Student: The binder covers a surface of helices, strands and a loop on a Streptomyces DUF302 domain-containing protein. How do the two fit together?

Target: MSYDRTIRLGGDFDTTVTAVREALADQGFGVLTEIDVRATLKAKLGHDMEDYLILGACNPPLARRALEADRSIGLLLPCNVVVRRDGDTTLVQALDPGTMVTLTGLSALEGVAADATARLDAALRSLS

Starting minibinder: SLEEAIRRIQALDEANAPRKEELLDEIERYGKAGDDKAADKKVEEYFKLQGELKKMRFEIMLD

Co-folded model of the target and the binder:
Amino acid sequence: MSYDRTIRLGGDFDTTVTAVREALADQGFGVLTEIDVRATLKAKLGHDMEDYLILGACNPPLARRALEADRSIGLLLPCNVVVRRDGDTTLVQALDPGTMVTLTGLSALEGVAADATARLDAALRSLS
Amino acid sequence: SLEEAIRRIQALDEANAPRKEELLDEIERYGKAGDDKAADKKVEEYFKLQGELKKMRFEIMLD
């Protein structure tokens, strides 16, 4: 099983980021944190790269269910959503929530993972 | 240097450990009290802090 759920979009980076935030919010995911990898590597190392943004997305009721099942789940959450340029397209890549089940081996997380996957897929489908 | 970055990250983590523990305790208390809205708000605060620390560690390692 791959760890990502990826779509490829024809729009520009900034428009795509705005749409991603709205799509996630419509499904109950707040973007709590961001790492602008391009800006950070440019500022710290002088390194040029494509636009690459990591969004820390969280649906609090789902995240709470995950914490109740496994106190260590903070190692895997909040789920990352990457928005990045690839040539003349923009990729949106979300961490597959099923990864929390495969990495922990905890069947108690299966319901949370399934619910998170359904909402995440709905968000990604709305962008395509 | 790597050694300096490690010391800064350890200090950052140590400074924030009490707040993380407090948030986990609050989540449990609100959940047991049946106050799901308050519990979910504290979950949001917990994961926001986790993400901000991840960002800071990324930046420190690049200094």
């Amino acid at each position: 099983m791959s760890y990502d759920r990826t779509i490829r979009l024809g729009g520009d980076f900034d428009t795509t980021v705005t749409a991603v935030r709205e799509a996630l919010a419509d499904q109950g995911f707040g973007v709590l944190t961001e790492i602008d990898v391009r800006a950070t590597l440019k500022a710290k190392l002088g390194h040029d790269m494509e636009d690459y943004l990591i969004l820390g997305a969280c649906n609090p009721p789902l995240a709470r269910r995950a914490l109740e099942a496994d106190r260590s789940i903070g190692l895997l959450l909040p789920c990352n959503v990457v928005v990045r340029r690839d040539g003349d397209t923009t990729l949106v890549q979300a961490l597959d929530p099923g990864t929390m089940v495969t990495l922990t081996g905890l069947s108690a997380l299966e319901g949370v993972a399934a619910d998170a996957t359904a909402r995440l897929d709905a968000a990604l489908r709305s962008l395509s | 240097s790597l050694e300096e970055a490690i010391r800064r990250i350890q200090a950052l983590d140590e400074a924030n450990a009490p707040r993380k523990e407090e948030l986990l305790d609050e989540i449990e208390r609100y959940g047991k009290a049946g106050d799901d809205k308050a519990a979910d708000k504290k979950v949001e605060e917990y994961f926001k802090l986790q993400g901000e620390l991840k960002k800071m560690r990324f930046e420190i390692m690049l200094d």

Tutor: The binder's second helix lies across a hydrophobic patch around target C58, L67, L77 and P78, with aspartates pairing with target R64 and K44 at either end. Its first helix reaches target R71. All structures and binding outcomes here come from computation, not experiment.

Student: What does the first trial, F47->M, do to the binder?

Tutor: It is expected to enhance affinity and becomes the running best. Methionine keeps the ring's contacts with target C58, L67, L77 and P78, losing A63, while binder I27 gains target R64. A flexible chain may fit this patch more easily.

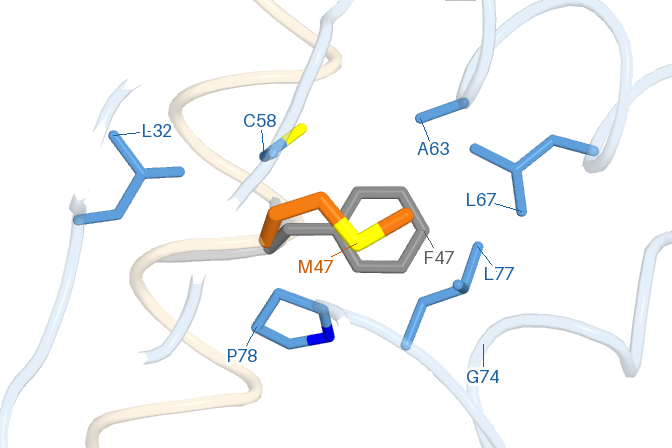
F47->M near target C58, L67 and P78, with the old side chain gray, the new orange and target residues blue. Each close-up shows one of several predicted models, with close polar atoms joined by dashes; the discussion ignores those that don't recur across predictions.

Student: And L24->Q with K54->R?

Tutor: Predicted affinity is higher, so both carry forward. Q24 gives up target L67 but hydrogen-bonds to R71's side chain and backbone. R54 keeps lysine's bond to the target P78 backbone and adds bonds to the L77 backbone and N80. Either mutation could be responsible.

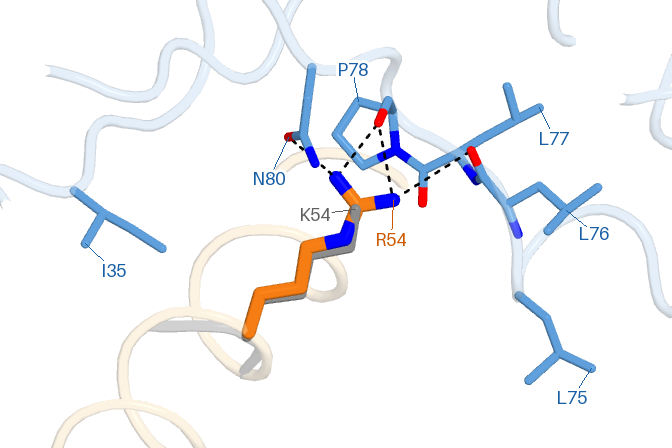
K54->R beside target L77, P78 and N80.

Student: What about E26->A?

Tutor: It ranks about the same and is not kept. Neither side chain at this first-helix position steadily contacts the target.

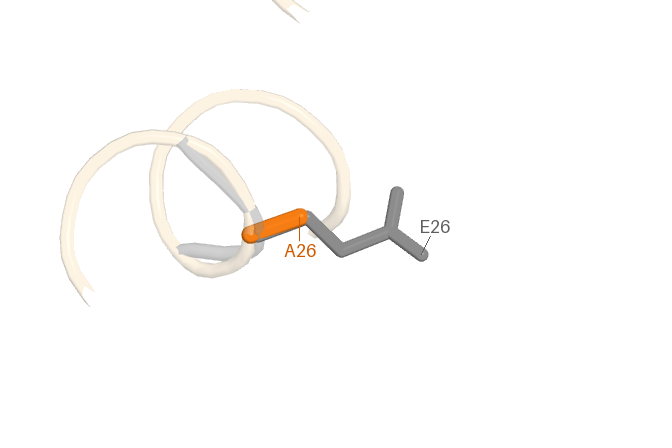
E26->A, with no target residue close enough to draw.

Student: Y46->F with E52->D?

Tutor: Predicted affinity is essentially unchanged, and the running best stands. Phenylalanine rests against target L67 and G74 as tyrosine does, suggesting the hydroxyl is dispensable. The shorter D52 nearly loses target T33.

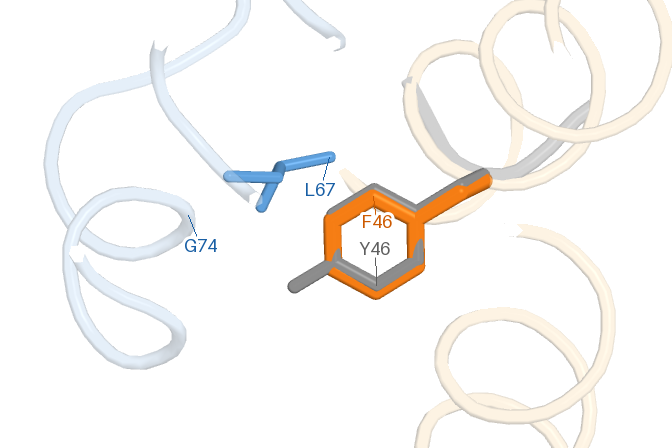
Y46->F beside target L67 and G74.

Student: How does D36->E with M47->L fare?

Tutor: It ranks far worse. E36 loses the salt bridge to target R64, and L47 loses target L67. Binder I27 and A39 also leave R64, and Q24 drops a bond to target R71. Disruption around R64 may matter, but this trial cannot separate the mutations.

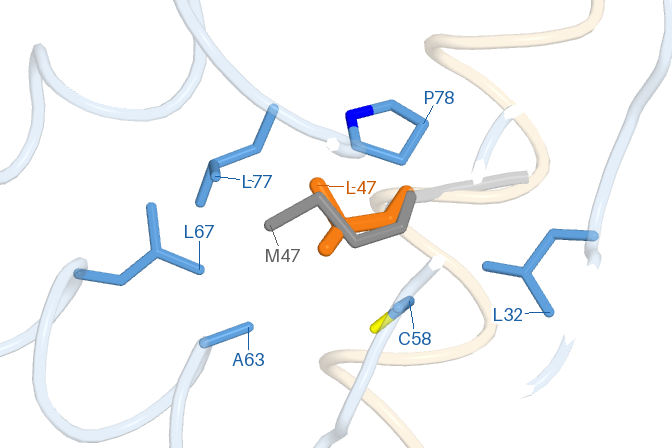
M47->L among target C58, L67, L77 and P78.

Student: What happens with Q50->Y?

Tutor: It is predicted to weaken binding greatly. Q50 hydrogen-bonds to the backbone of target G74. A bulky ring may not fit there, though the variant has no reliably modelled arrangement to confirm that.

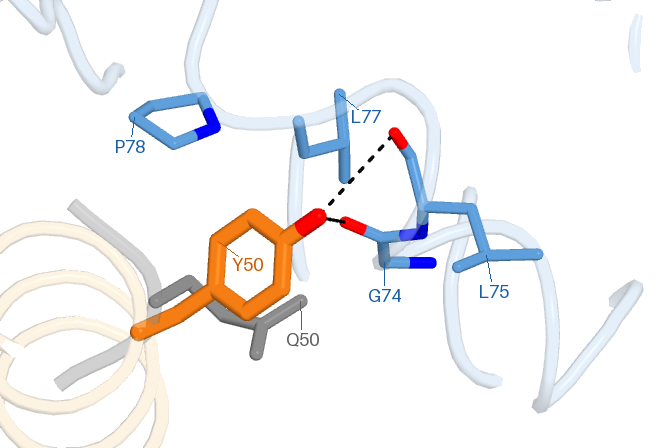
Q50->Y near target G74 and L75.

Student: And D25->W with V43->W?

Tutor: Predicted affinity is far lower. In the running best, D25 forms a salt bridge with target R71, and V43 nestles against target P60, A63 and R64. Lost charge pairing or crowding could explain it, but the variant's placement is uncertain.

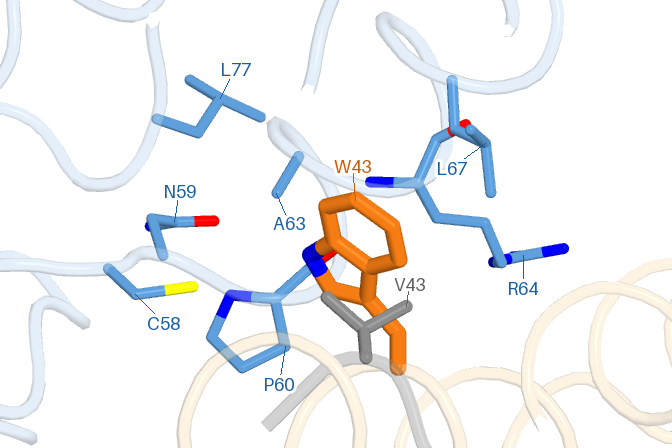
V43->W near target P60, A63 and R64.

Student: What about Y46->Q with K48->I?

Tutor: The pair is expected to reduce affinity. I48 still touches target L32, but Q46 loses the ring's contacts with target L67 and G74. Binder Q24 also loses its bonds to target R71, and binder M47 leaves L67.

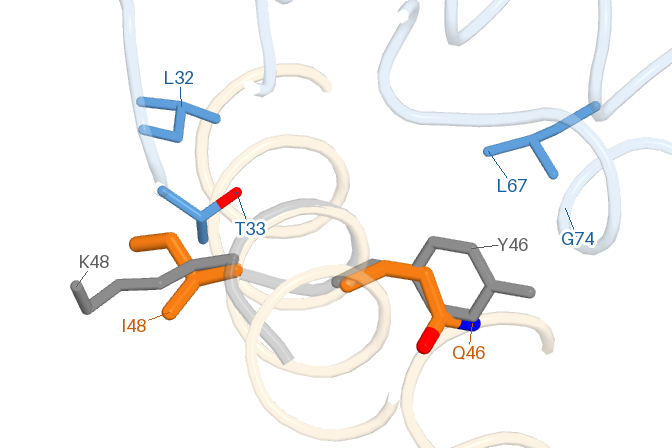
K48->I and Y46->Q with target L32, T33, L67 and G74.

Student: E4->A?

Tutor: The ranking hardly moves, so the running best stays. Position 4, in the first helix, has no lasting target contact with either residue.

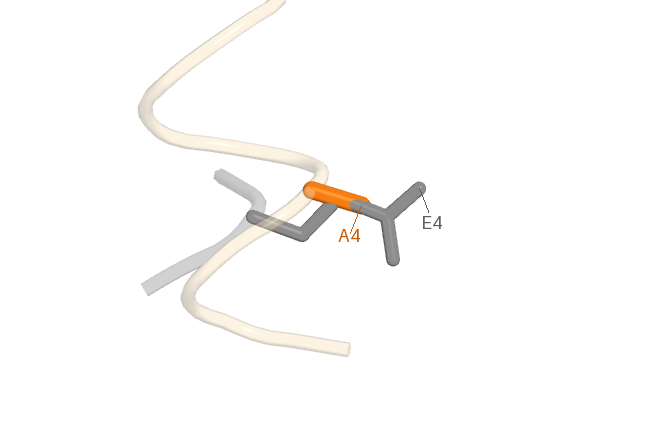
E4->A, with no target residue within drawing range.

Student: How about R54->L with E59->H?

Tutor: This trial ranks far worse. Leucine touches target I35 but cannot replace arginine's hydrogen bonds to L77, P78 and N80. H59 meets target K44, which glutamate only grazes. The lost bonds are a plausible cause, though not isolated.

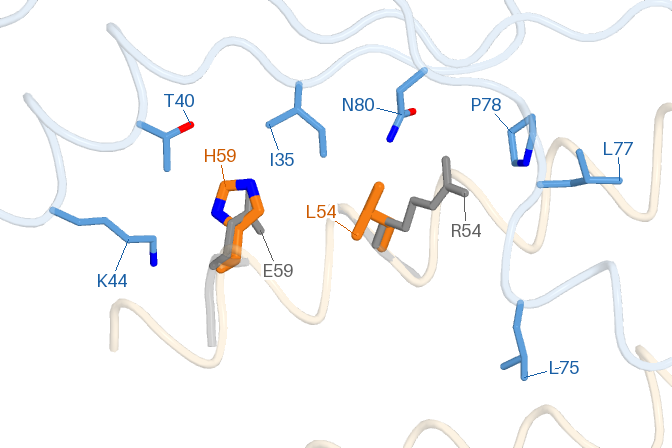
R54->L and E59->H near target I35, K44, P78 and N80.

Student: And Y46->Q with E52->S?

Tutor: Predicted affinity is lower. Q46 again leaves target L67 and G74, and S52 scarcely reaches target T33. Binder Q24 and Q50 lose their bonds to target R71 and G74. Both trials with Q46 suggest that the ring supports nearby contacts, though neither tests it alone.

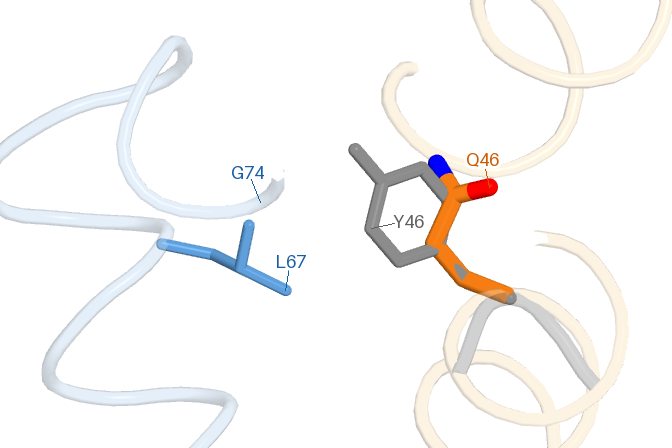
Y46->Q beside target L67 and G74.

Student: What does Q24->E with F58->Y do?

Tutor: It is expected to reduce affinity sharply. In the running best, Q24 bonds to target R71, and F58 lies against target I35, V37 and T40. The variant cannot be placed with confidence, so contacts do not reveal whether the added charge or hydroxyl matters.

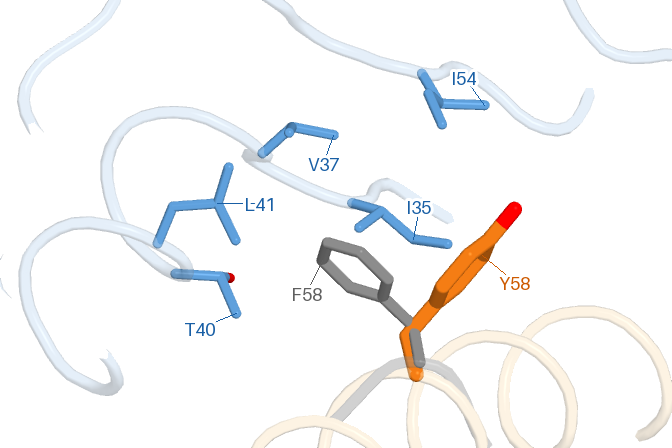
F58->Y near target I35, V37 and T40.

Student: R29->A?

Tutor: Predicted binding stays about level, and the mutation is left behind. This first-helix position makes no steady target contact before or after.

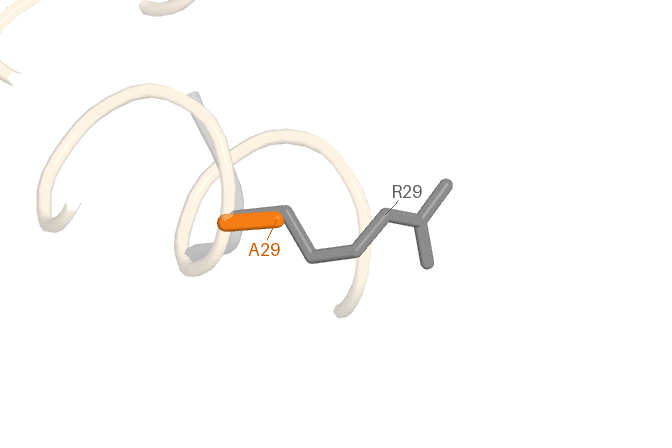
R29->A, with no target residue near enough to show.

Student: What about D40->W with R54->F?

Tutor: Together they are predicted to weaken binding greatly. W40 still touches target P60 and P61 but loses the salt bridge to R64. F54 trades arginine's hydrogen bonds for contact with target I35. Hydrophobic bulk seems a poor substitute for these polar interactions.

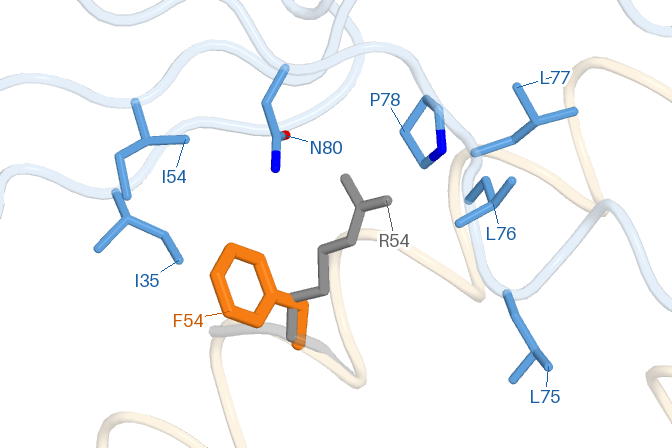
R54->F near target I35, L77, P78 and N80.

Student: And I9->V with I27->S?

Tutor: The pair ranks better and becomes the running best. Position 9 has no steady target contact either way, and S27 only brushes target R64, which isoleucine rests against. Binder V43 shifts from target P60 to L67, and binder D36 loses its packing against R64. These contacts do not clearly explain the gain.

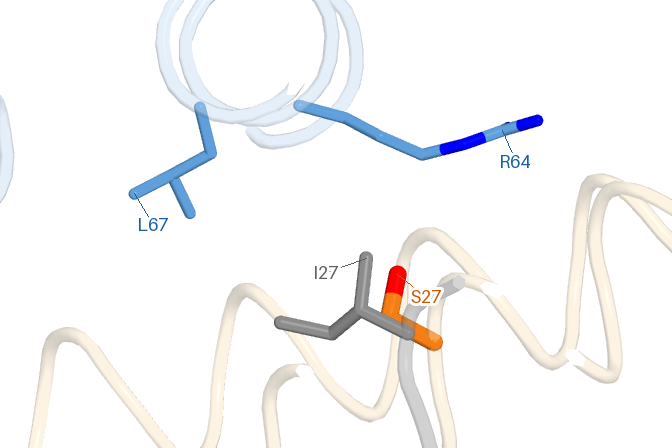
I27->S near target R64 and L67.

Student: How does K48->S fare?

Tutor: It is expected to reduce affinity. In the running best, K48 lies along target L32 and hydrogen-bonds to its backbone. Serine hardly reaches target L32 or T33, so it is probably too short for either role.

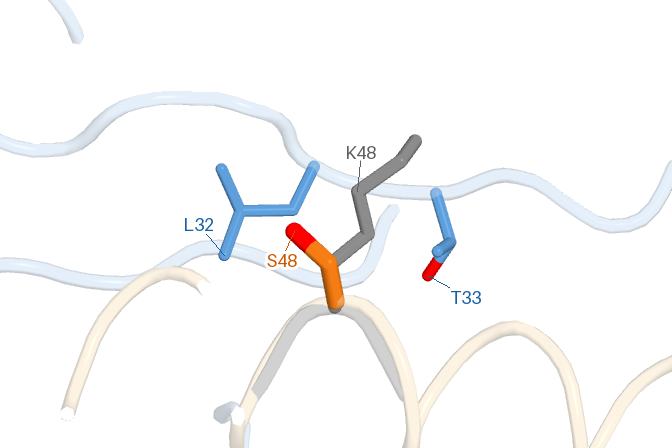
K48->S beside target L32 and T33.

Student: And E4->A with M47->S?

Tutor: Predicted affinity is higher, and both are kept. Position 4 still lacks steady contacts. S47 retains only target C58, giving up A63, L67, L77 and P78, while binder D36 settles back against target R64. E4->A alone is neutral in an earlier design, which points to serine, though reduced contact does not explain the benefit.

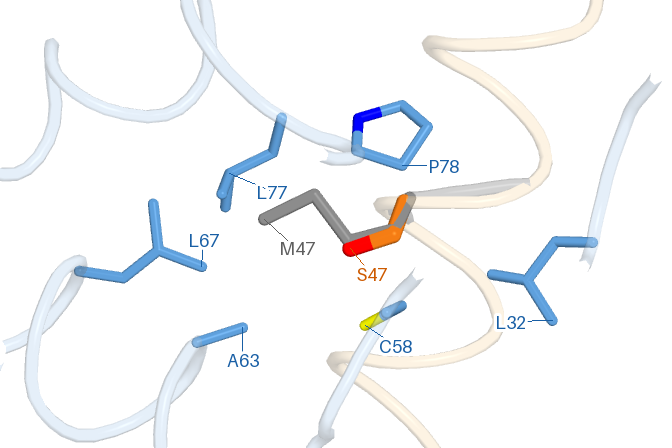
M47->S among target C58, A63, L67, L77 and P78.

Student: Which design is best overall?

Tutor: That one, which ranks far better than the start. It carries E4->A, I9->V, L24->Q, I27->S, F47->S and K54->R.

Final sequence: SLEAAIRRVQALDEANAPRKEELQDESERYGKAGDDKAADKKVEEYSKLQGELRKMRFEIMLD

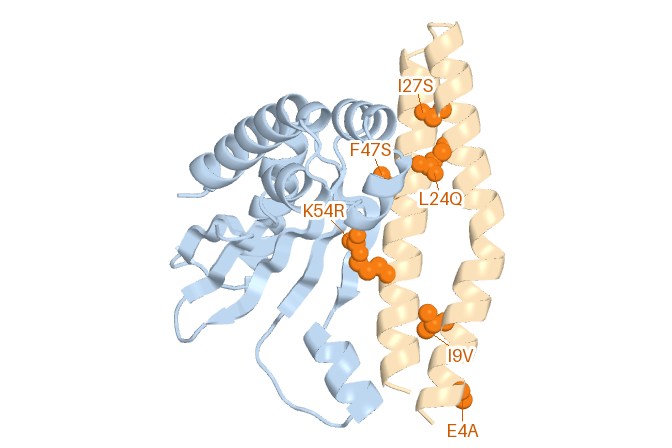
The final complex, with the target pale blue, the binder pale orange and side chains differing from the start as orange spheres.

Student: So what does this target want from a binder?

Tutor: The predictions favor polar anchors around a hydrophobic center. Binder R54 bonds to target L77, P78 and N80, binder Q50 to target G74, and the long binder K48 to target L32, mostly through backbone atoms. Binder Q24 and the acidic E21, D25 and E28 engage target R71, while binder D36 and D40 pair with target R64.

For packing, they favor a compact V43, an aromatic ring at 46, and the hydrophobic F58 and L62, though L62 is untested. Position 47 needs no large hydrophobe, as the best design has serine there.

They disfavor shortening K48 to serine or putting tyrosine at 50. Paired mutations also suggest avoiding hydrophobic replacements for R54, glutamine at 46, tryptophan at 43, and changes that break the salt bridges to target R64.